The starting design is a 66-residue minibinder that lays its first strand alongside a strand of its target, dCTP deaminase (dUMP-forming). Every structure and every change in binding described here is a computational prediction, not an observation.

Target sequence: MLLSDRDLRAEITAGRFSIDPFDDTLVQPSSIDVRLDCMFRVFNNTRYTHIDPARQQDELTSLVELVDGEPFVLHPGGFVLGSTLELFTLPEDLAGRLEGKSSLGRLGLLTHSTAGFIDPGFCGHITLELSNVANLPITLWPGMKIGQLCVLRLTSPAEHPYGSASAGSKYQGQRGPTPSRSYENFIKNT

Starting design: RLVPPRVSPDYEVEEYYSYSVRAKDGTIYRVIDYRVIDKDGDVYYYYVVINEDTGEINYYYVYYRR

A model of the two together, with the target as the first chain:
Amino acid sequence: MLLSDRDLRAEITAGRFSIDPFDDTLVQPSSIDVRLDCMFRVFNNTRYTHIDPARQQDELTSLVELVDGEPFVLHPGGFVLGSTLELFTLPEDLAGRLEGKSSLGRLGLLTHSTAGFIDPGFCGHITLELSNVANLPITLWPGMKIGQLCVLRLTSPAEHPYGSASAGSKYQGQRGPTPSRSYENFIKNT
Amino acid sequence: RLVPPRVSPDYEVEEYYSYSVRAKDGTIYRVIDYRVIDKDGDVYYYYVVINEDTGEINYYYVYYRR
Repeated sequence: MLLSDRDLRAEITAGRFSIDPFDDTLVQPSSIDVRLDCMFRVFNNTRYTHIDPARQQDELTSLVELVDGEPFVLHPGGFVLGSTLELFTLPEDLAGRLEGKSSLGRLGLLTHSTAGFIDPGFCGHITLELSNVANLPITLWPGMKIGQLCVLRLTSPAEHPYGSASAGSKYQGQRGPTPSRSYENFIKNT
Repeated sequence: RLVPPRVSPDYEVEEYYSYSVRAKDGTIYRVIDYRVIDKDGDVYYYYVVINEDTGEINYYYVYYRR
């Protein structure tokens, strides 16, 4: 069940769902707007000849932080990892779904999160996958509204919440955008 | 104005933005963004990354269609 603005405020007030920092003006009828942080992961094009999802490529990306008051310039055809300014903490009976904003999509900025379905028990900043499909550079300003979080109530609490040992969770508790761990999907237990 | 080898002297080159990023080890990099108009009127971009500690300069070319 999708939480309305009333439900979102109730869950936050009860301490079951937390957003840090919280700004009440960001609450929408059925979602909450999320903002862009100043930390990015940029792709290195000199360390590897190609991206191999089956290999651990630790130098594929580098974490950088913008100096105060400056944007990140995302060039045409460019792709960068960002993160939400807000730290989210979800209980065992709430899931989240990150959605982009149509106003940015119309500029050619695609905001996506493959962790866009946020599992119950998640605690962390959400990693953003930012693509420029226009033919002009796009400035990404820290603090800009970059997406929105929809929150869904499960009919029962998750048996294996995010961050439990049995859930196989990859990204619990991380600050800033996290690199891919896709190679772990190719490592089999013997 | 920093111009890489692949940019002809008769191309129009414009700096249109610059900003700084801090790496994990505390190093400050300056990023300078350039727009190029070649002799055929085709537009492309490159950017320069300067390590402010060492002065090392790296050029990065942006590939896109007009």

The binder's S20 and R22 form backbone hydrogen bonds with the target's V67 and E65. Along the same binder strand, V21 rests on target V64, Y19 lies across target L66, E70, F72 and V73, and Y17 covers target P71 and V73. Binder R30 adds a salt bridge to target E70.

The target's H75 sits in a loop, where it hydrogen-bonds with binder Y16 and D33 and touches binder Y47 and V62. Nearby, binder Y16 and Y45 meet target P137, and binder Y64 meets target P76 and N135.

## D33N

Does D33N weaken or strengthen the binder's grip on the target? It strengthens it, according to the prediction.

On the binder's second strand, aspartate and asparagine both rest against target V73 and hydrogen-bond to target H75. Binder Y16 loses its own hydrogen bond to that histidine, so the contacts offer no obvious reason for the gain. Perhaps a neutral amide is easier than a charged carboxylate to shield from water beside a valine. This mutant becomes the working design.

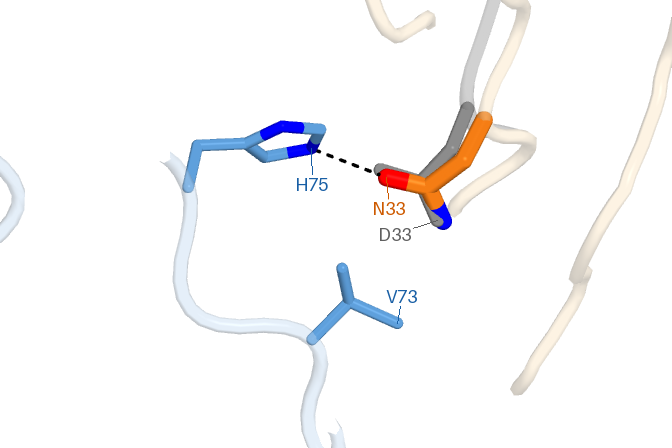
Binder mutation D33N beside target V73 and H75, with the old side chain in gray, the new one in orange and target residues in blue. These views use one predicted model apiece and draw its polar contacts as dashes; only those that persist from model to model count as bonds in the text.

## N33R

Is N33R likely to strengthen binding? No, it is predicted to weaken it greatly.

Asparagine fits against target V73 and H75, whereas the arginine mutant cannot be placed reliably on the target. A long, positively charged side chain probably overfills a site that suits a short one. The working design keeps N33.

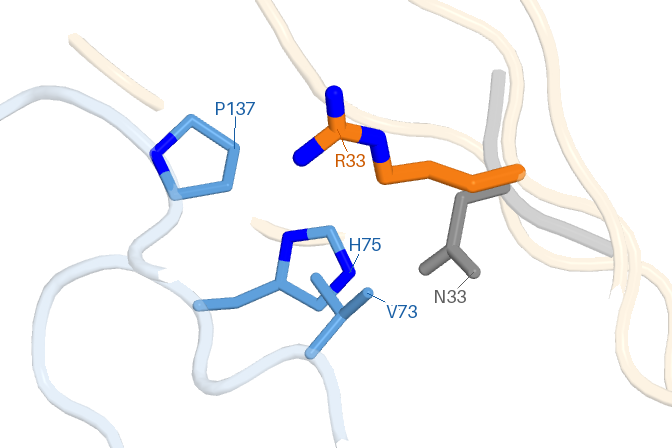
N33R laid onto the working design's pose, near target V73, H75 and P137.

## N33Y

If the binder carried N33Y, would its binding get stronger? No, the modelled binding would become far weaker.

Tyrosine is uncharged and can hydrogen-bond, but its hydroxyl lies much farther from the backbone than the amide that reaches target H75. No trustworthy arrangement of the complex emerges, so crowding by the ring is only an inference. N33 stays.

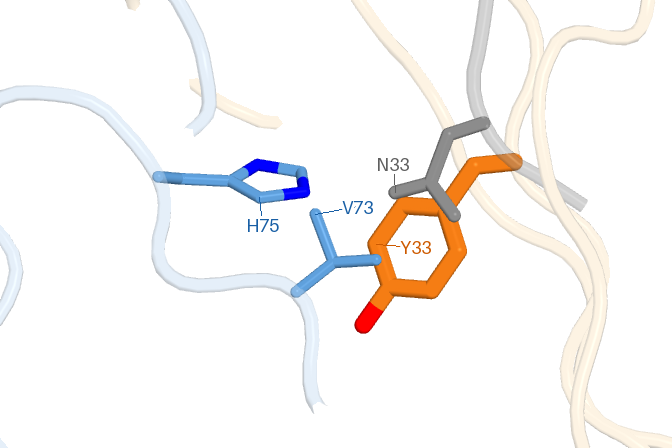
Binder N33Y with target V73 and H75.

## R22F

How should we characterise the effect of R22F? Unfavourable: predicted binding suffers.

In the working design, this first-strand arginine pairs with target E65 through the backbone, forms a salt bridge with it and leans on target V67. Phenylalanine could in principle keep the backbone pairing, but it has no charge to offer the glutamate. That may explain the loss, although the mutant's position on the target is uncertain. R22 is retained.

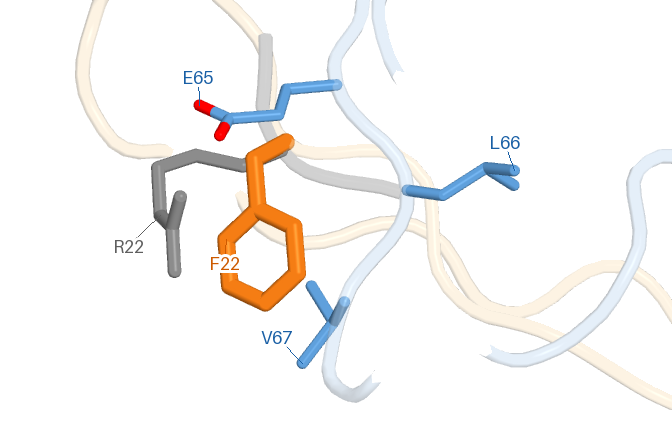
R22F superimposed on the working design's pose, beside target E65, L66 and V67.

## V21F

Does V21F loosen or tighten the binder's hold? The computed hold loosens.

Both side chains reach from the first strand to target V64 and L66, and binder Y16 even regains its hydrogen bond to target H75. The contacts therefore leave the decline unexplained. Valine's compact, branched shape favours strands and may fit this patch better than a ring does. The working design keeps V21.

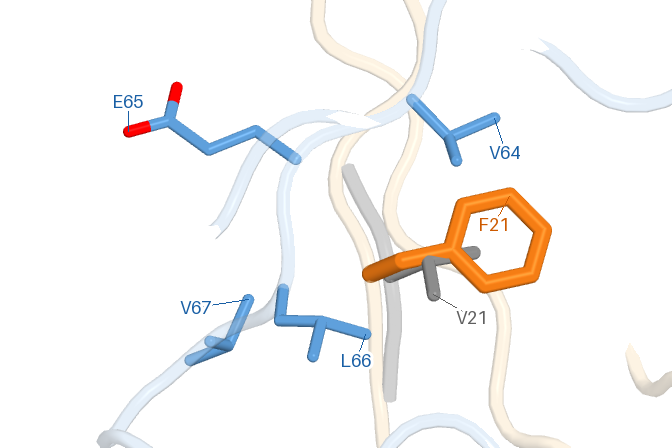
Binder V21F opposite target V64, E65, L66 and V67.

## Y47A

Is Y47A likely to improve binding? No, it is expected to weaken it.

The tyrosine on the binder's third strand lies against target H75, while alanine hardly reaches it. Elsewhere, binder Y16 recovers its hydrogen bond to target H75 and binder Y63 meets target P76, while binder Y64 leaves target N135. These shifts apparently fail to make up for removing a broad ring from beside the histidine, and Y47 stays.

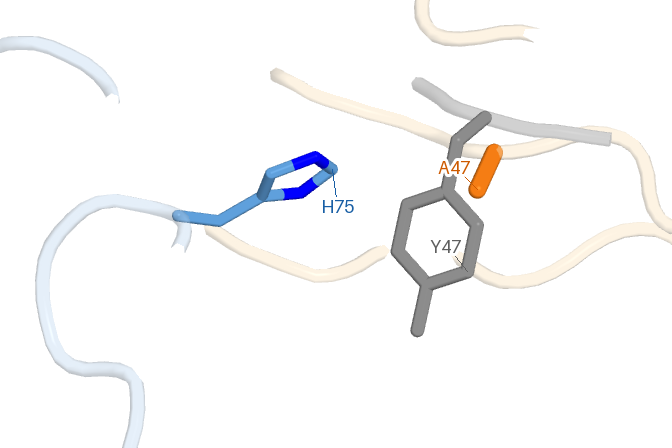
Binder Y47A next to target H75.

## K24M

With K24M, would the binder hold on more strongly? No, predicted binding would stay about the same.

This lysine sits in a binder loop and only grazes target L63. Methionine settles against the leucine, as a flexible nonpolar chain well might, but the added contact seems to count for little at this edge of the interface. The mutation is not carried forward.

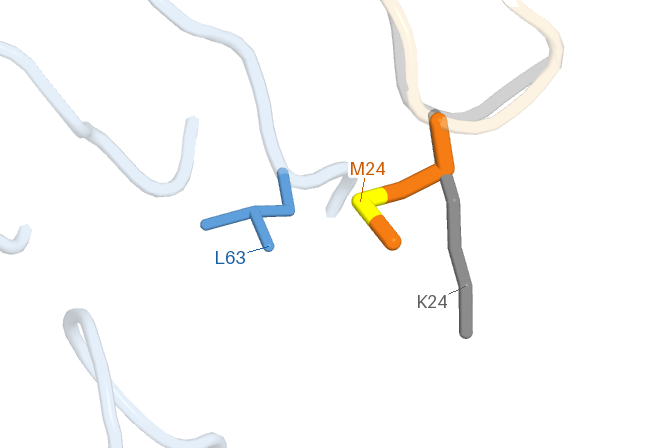
Binder K24M near target L63.

## Y16S/V21E/R22N

What is the effect of Y16S/V21E/R22N? Strongly unfavourable: modelled binding falls sharply.

All three mutations lie on the binder's first strand. Serine removes the ring that covers target P137, glutamate brings charge to the position facing target V64 and L66, and asparagine gives up the charge that pairs with target E65. Each could hurt, but with simultaneous changes and no dependable structure, this mutant cannot apportion the blame. The working design is unchanged.

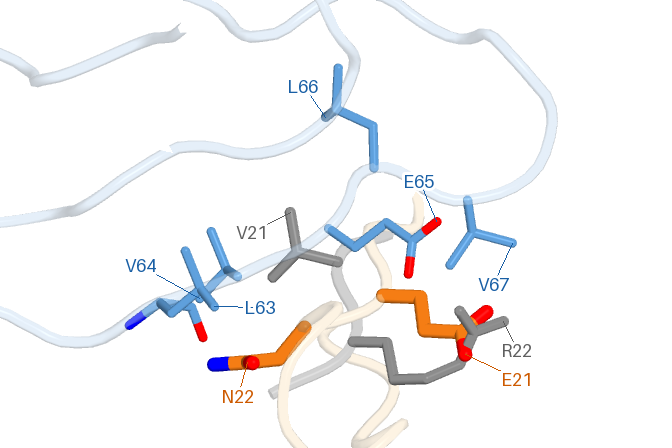
R22N and V21E laid onto the working design's pose, along target L63 through V67.

## V21D

Does V21D strengthen or weaken the grip? It weakens it severely in the prediction.

Valine's partners, target V64 and L66, are hydrophobic, and the aspartate mutant finds no convincing place on the target. Burying a carboxylate there would be costly, and aspartate is also a poor strand former. Together with V21F, this suggests that the position needs a side chain both nonpolar and compact. V21 remains.

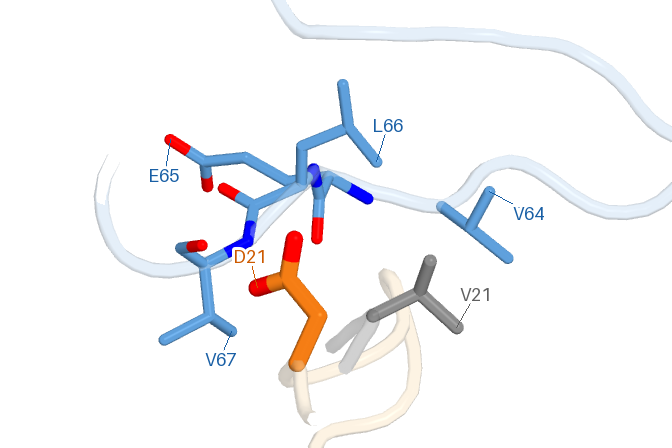
V21D overlaid on the working design's pose, facing target V64, E65, L66 and V67.

## N33F

Should we expect stronger binding from N33F? No, the prediction is much weaker binding.

Phenylalanine might seem a good neighbour for target V73, but it cannot replace asparagine's hydrogen bond to target H75, and the complex can no longer be modelled with confidence. Arginine, tyrosine and phenylalanine differ in charge and polarity but share bulk, which makes size the likeliest common problem. N33 is kept.

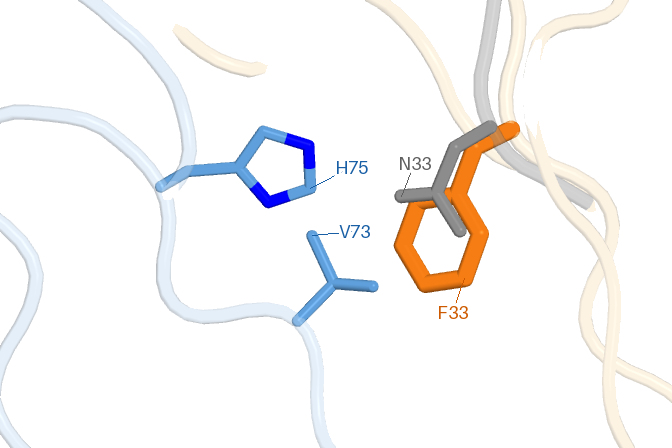
Binder N33F alongside target V73 and H75.

## Y17M/S20Y/Y64S

If the binder carried Y17M/S20Y/Y64S, would binding get stronger? No, computed binding would be roughly unchanged.

On the first strand, M17 keeps tyrosine's contacts with target P71 and V73 but loses target T139 and W141. Y20, like serine, touches target V67 and pairs with its backbone. In a binder loop, S64 only brushes target N135, where tyrosine sits snugly. Binder K24 also gains a backbone hydrogen bond to target L63, while binder V21 loses touch with target L66.

The mutations may each be mild, or their effects may cancel. None is adopted.

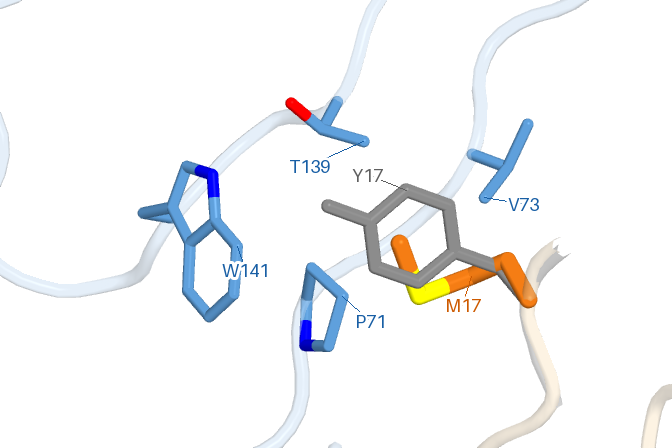
Binder Y17M with target P71, V73, T139 and W141.

## Y16F

How does Y16F affect binding? Very favourably: predicted binding improves by a large margin.

The mutation removes only a hydroxyl from this first-strand residue. The ring still rests on target P137, and binder N33 now lies against target H75 as well as hydrogen-bonding to it.

Recall that Y16 loses its hydrogen bond to that histidine with D33N. A partly buried hydroxyl without a partner is costly, so removing it may let this region settle, though the visible change is small for so large a gain. The working design now carries Y16F/D33N.

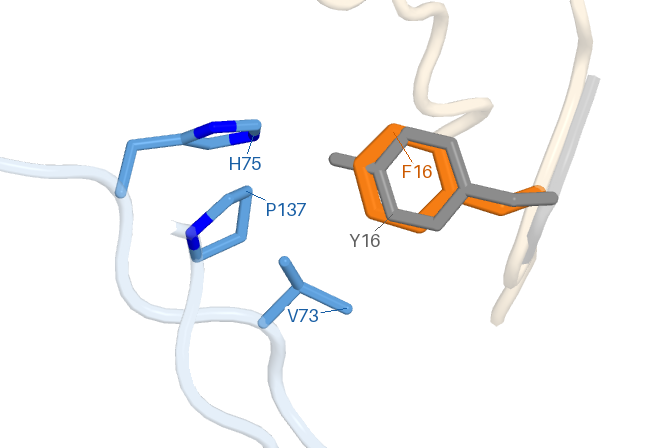
Binder Y16F among target V73, H75 and P137.

## Y64V

Does Y64V weaken or strengthen the hold on the target? Neither, the modelled hold is essentially unchanged.

In the current working design, this loop tyrosine touches target P76 and G77 and hydrogen-bonds to the backbone of target V133. Valine touches target P76 and N135 instead. The loop seems able to trade one set of contacts for another at little cost. Y64 stays.

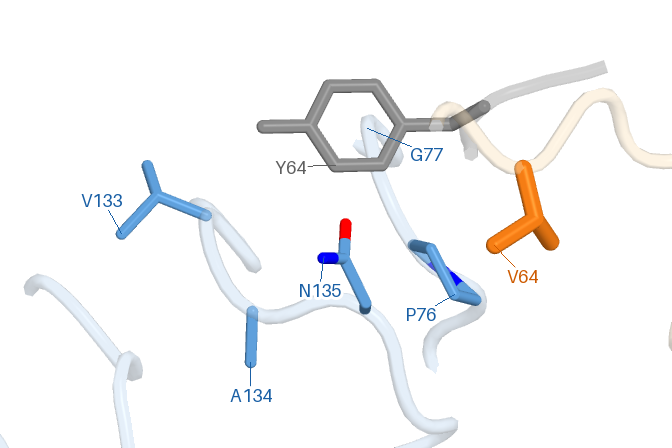
Binder Y64V near target P76, G77, V133, A134 and N135.

## K24R

Is K24R likely to strengthen binding? No, it is predicted to be neutral.

Both side chains are long and positive, and both make only glancing contact with target L63 from the binder's loop. Arginine finds no new partner, which fits the outcome. The working design is left as it is.

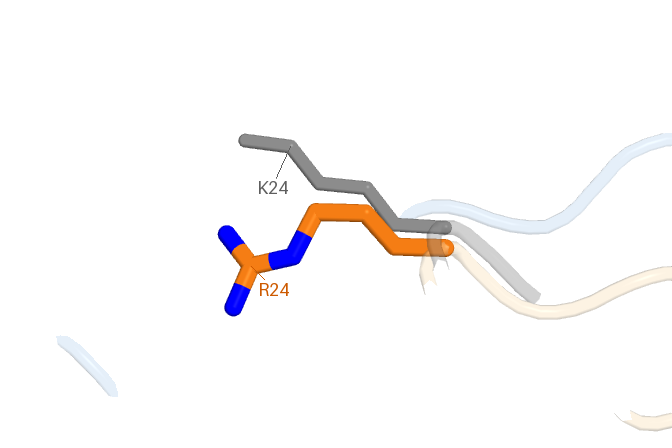
Binder K24R, with no target residue close enough to be drawn.

## R6D/Y17H/K24E

Would a binder carrying R6D/Y17H/K24E bind more strongly? Yes, its predicted binding would be stronger.

On the first strand, H17 keeps tyrosine's contacts with target P71 and V73 and gives up target T139 and W141. It adds contact with target E70 and a hydrogen bond to the backbone of target P71, a residue that binder Y19 no longer touches. In the binder's loops, E24 rests against target L63, which lysine only skims, and position 6 has no lasting target contact before or after.

The new hydrogen bond is a tempting explanation, but the binder also becomes more negatively charged, and none of these mutations is tested alone. All three are carried forward together.

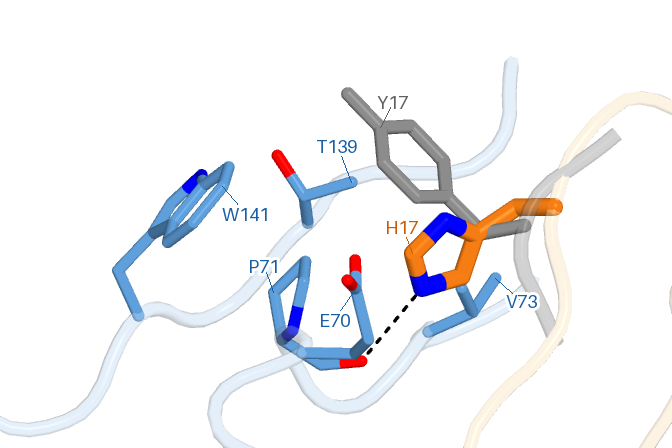
Binder Y17H with target E70, P71, V73, T139 and W141.

## What this target wants

The best design in the series carries R6D/Y16F/Y17H/K24E/D33N. It is predicted to bind far better than the start, with a confidently modelled interface.

Final design: RLVPPDVSPDYEVEEFHSYSVRAEDGTIYRVINYRVIDKDGDVYYYYVVINEDTGEINYYYVYYRR

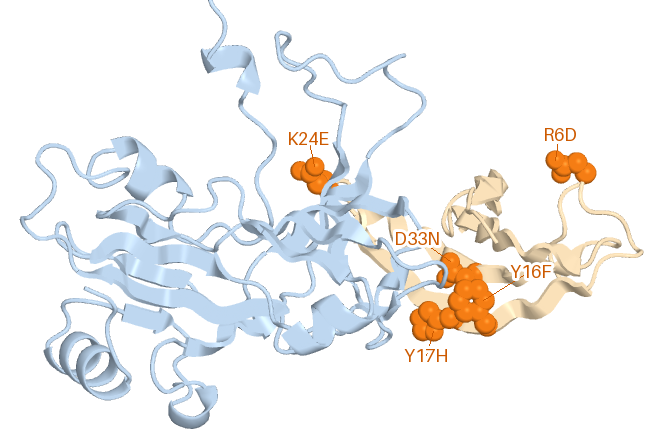
The whole final complex, with the target in pale blue, the binder in pale orange and the side chains that differ from the start as orange spheres.

The predictions favour a binder strand whose positions 20 and 22 pair with the backbone of target V67 and E65. Along it, they prefer a compact hydrophobic valine at 21, facing target V64 and L66, and an arginine at 22 to meet target E65. Binder Y19 spans the middle of the site, though no mutant tests it.

Around target V73, H75 and P137, they favour a short, neutral hydrogen-bonding residue at binder position 33, a ring without a hydroxyl at 16, and a side chain at 47 large enough to reach the histidine. Histidine at binder position 17 is supported only in combination with the acidic residues at 6 and 24. Binder loop positions 24 and 64 tolerate the replacements tried.

The changes to avoid in the binder, by these predictions, are bulk at 33, negative charge or a large ring at 21, a ring in place of the arginine at 22, and trimming 47 down to alanine.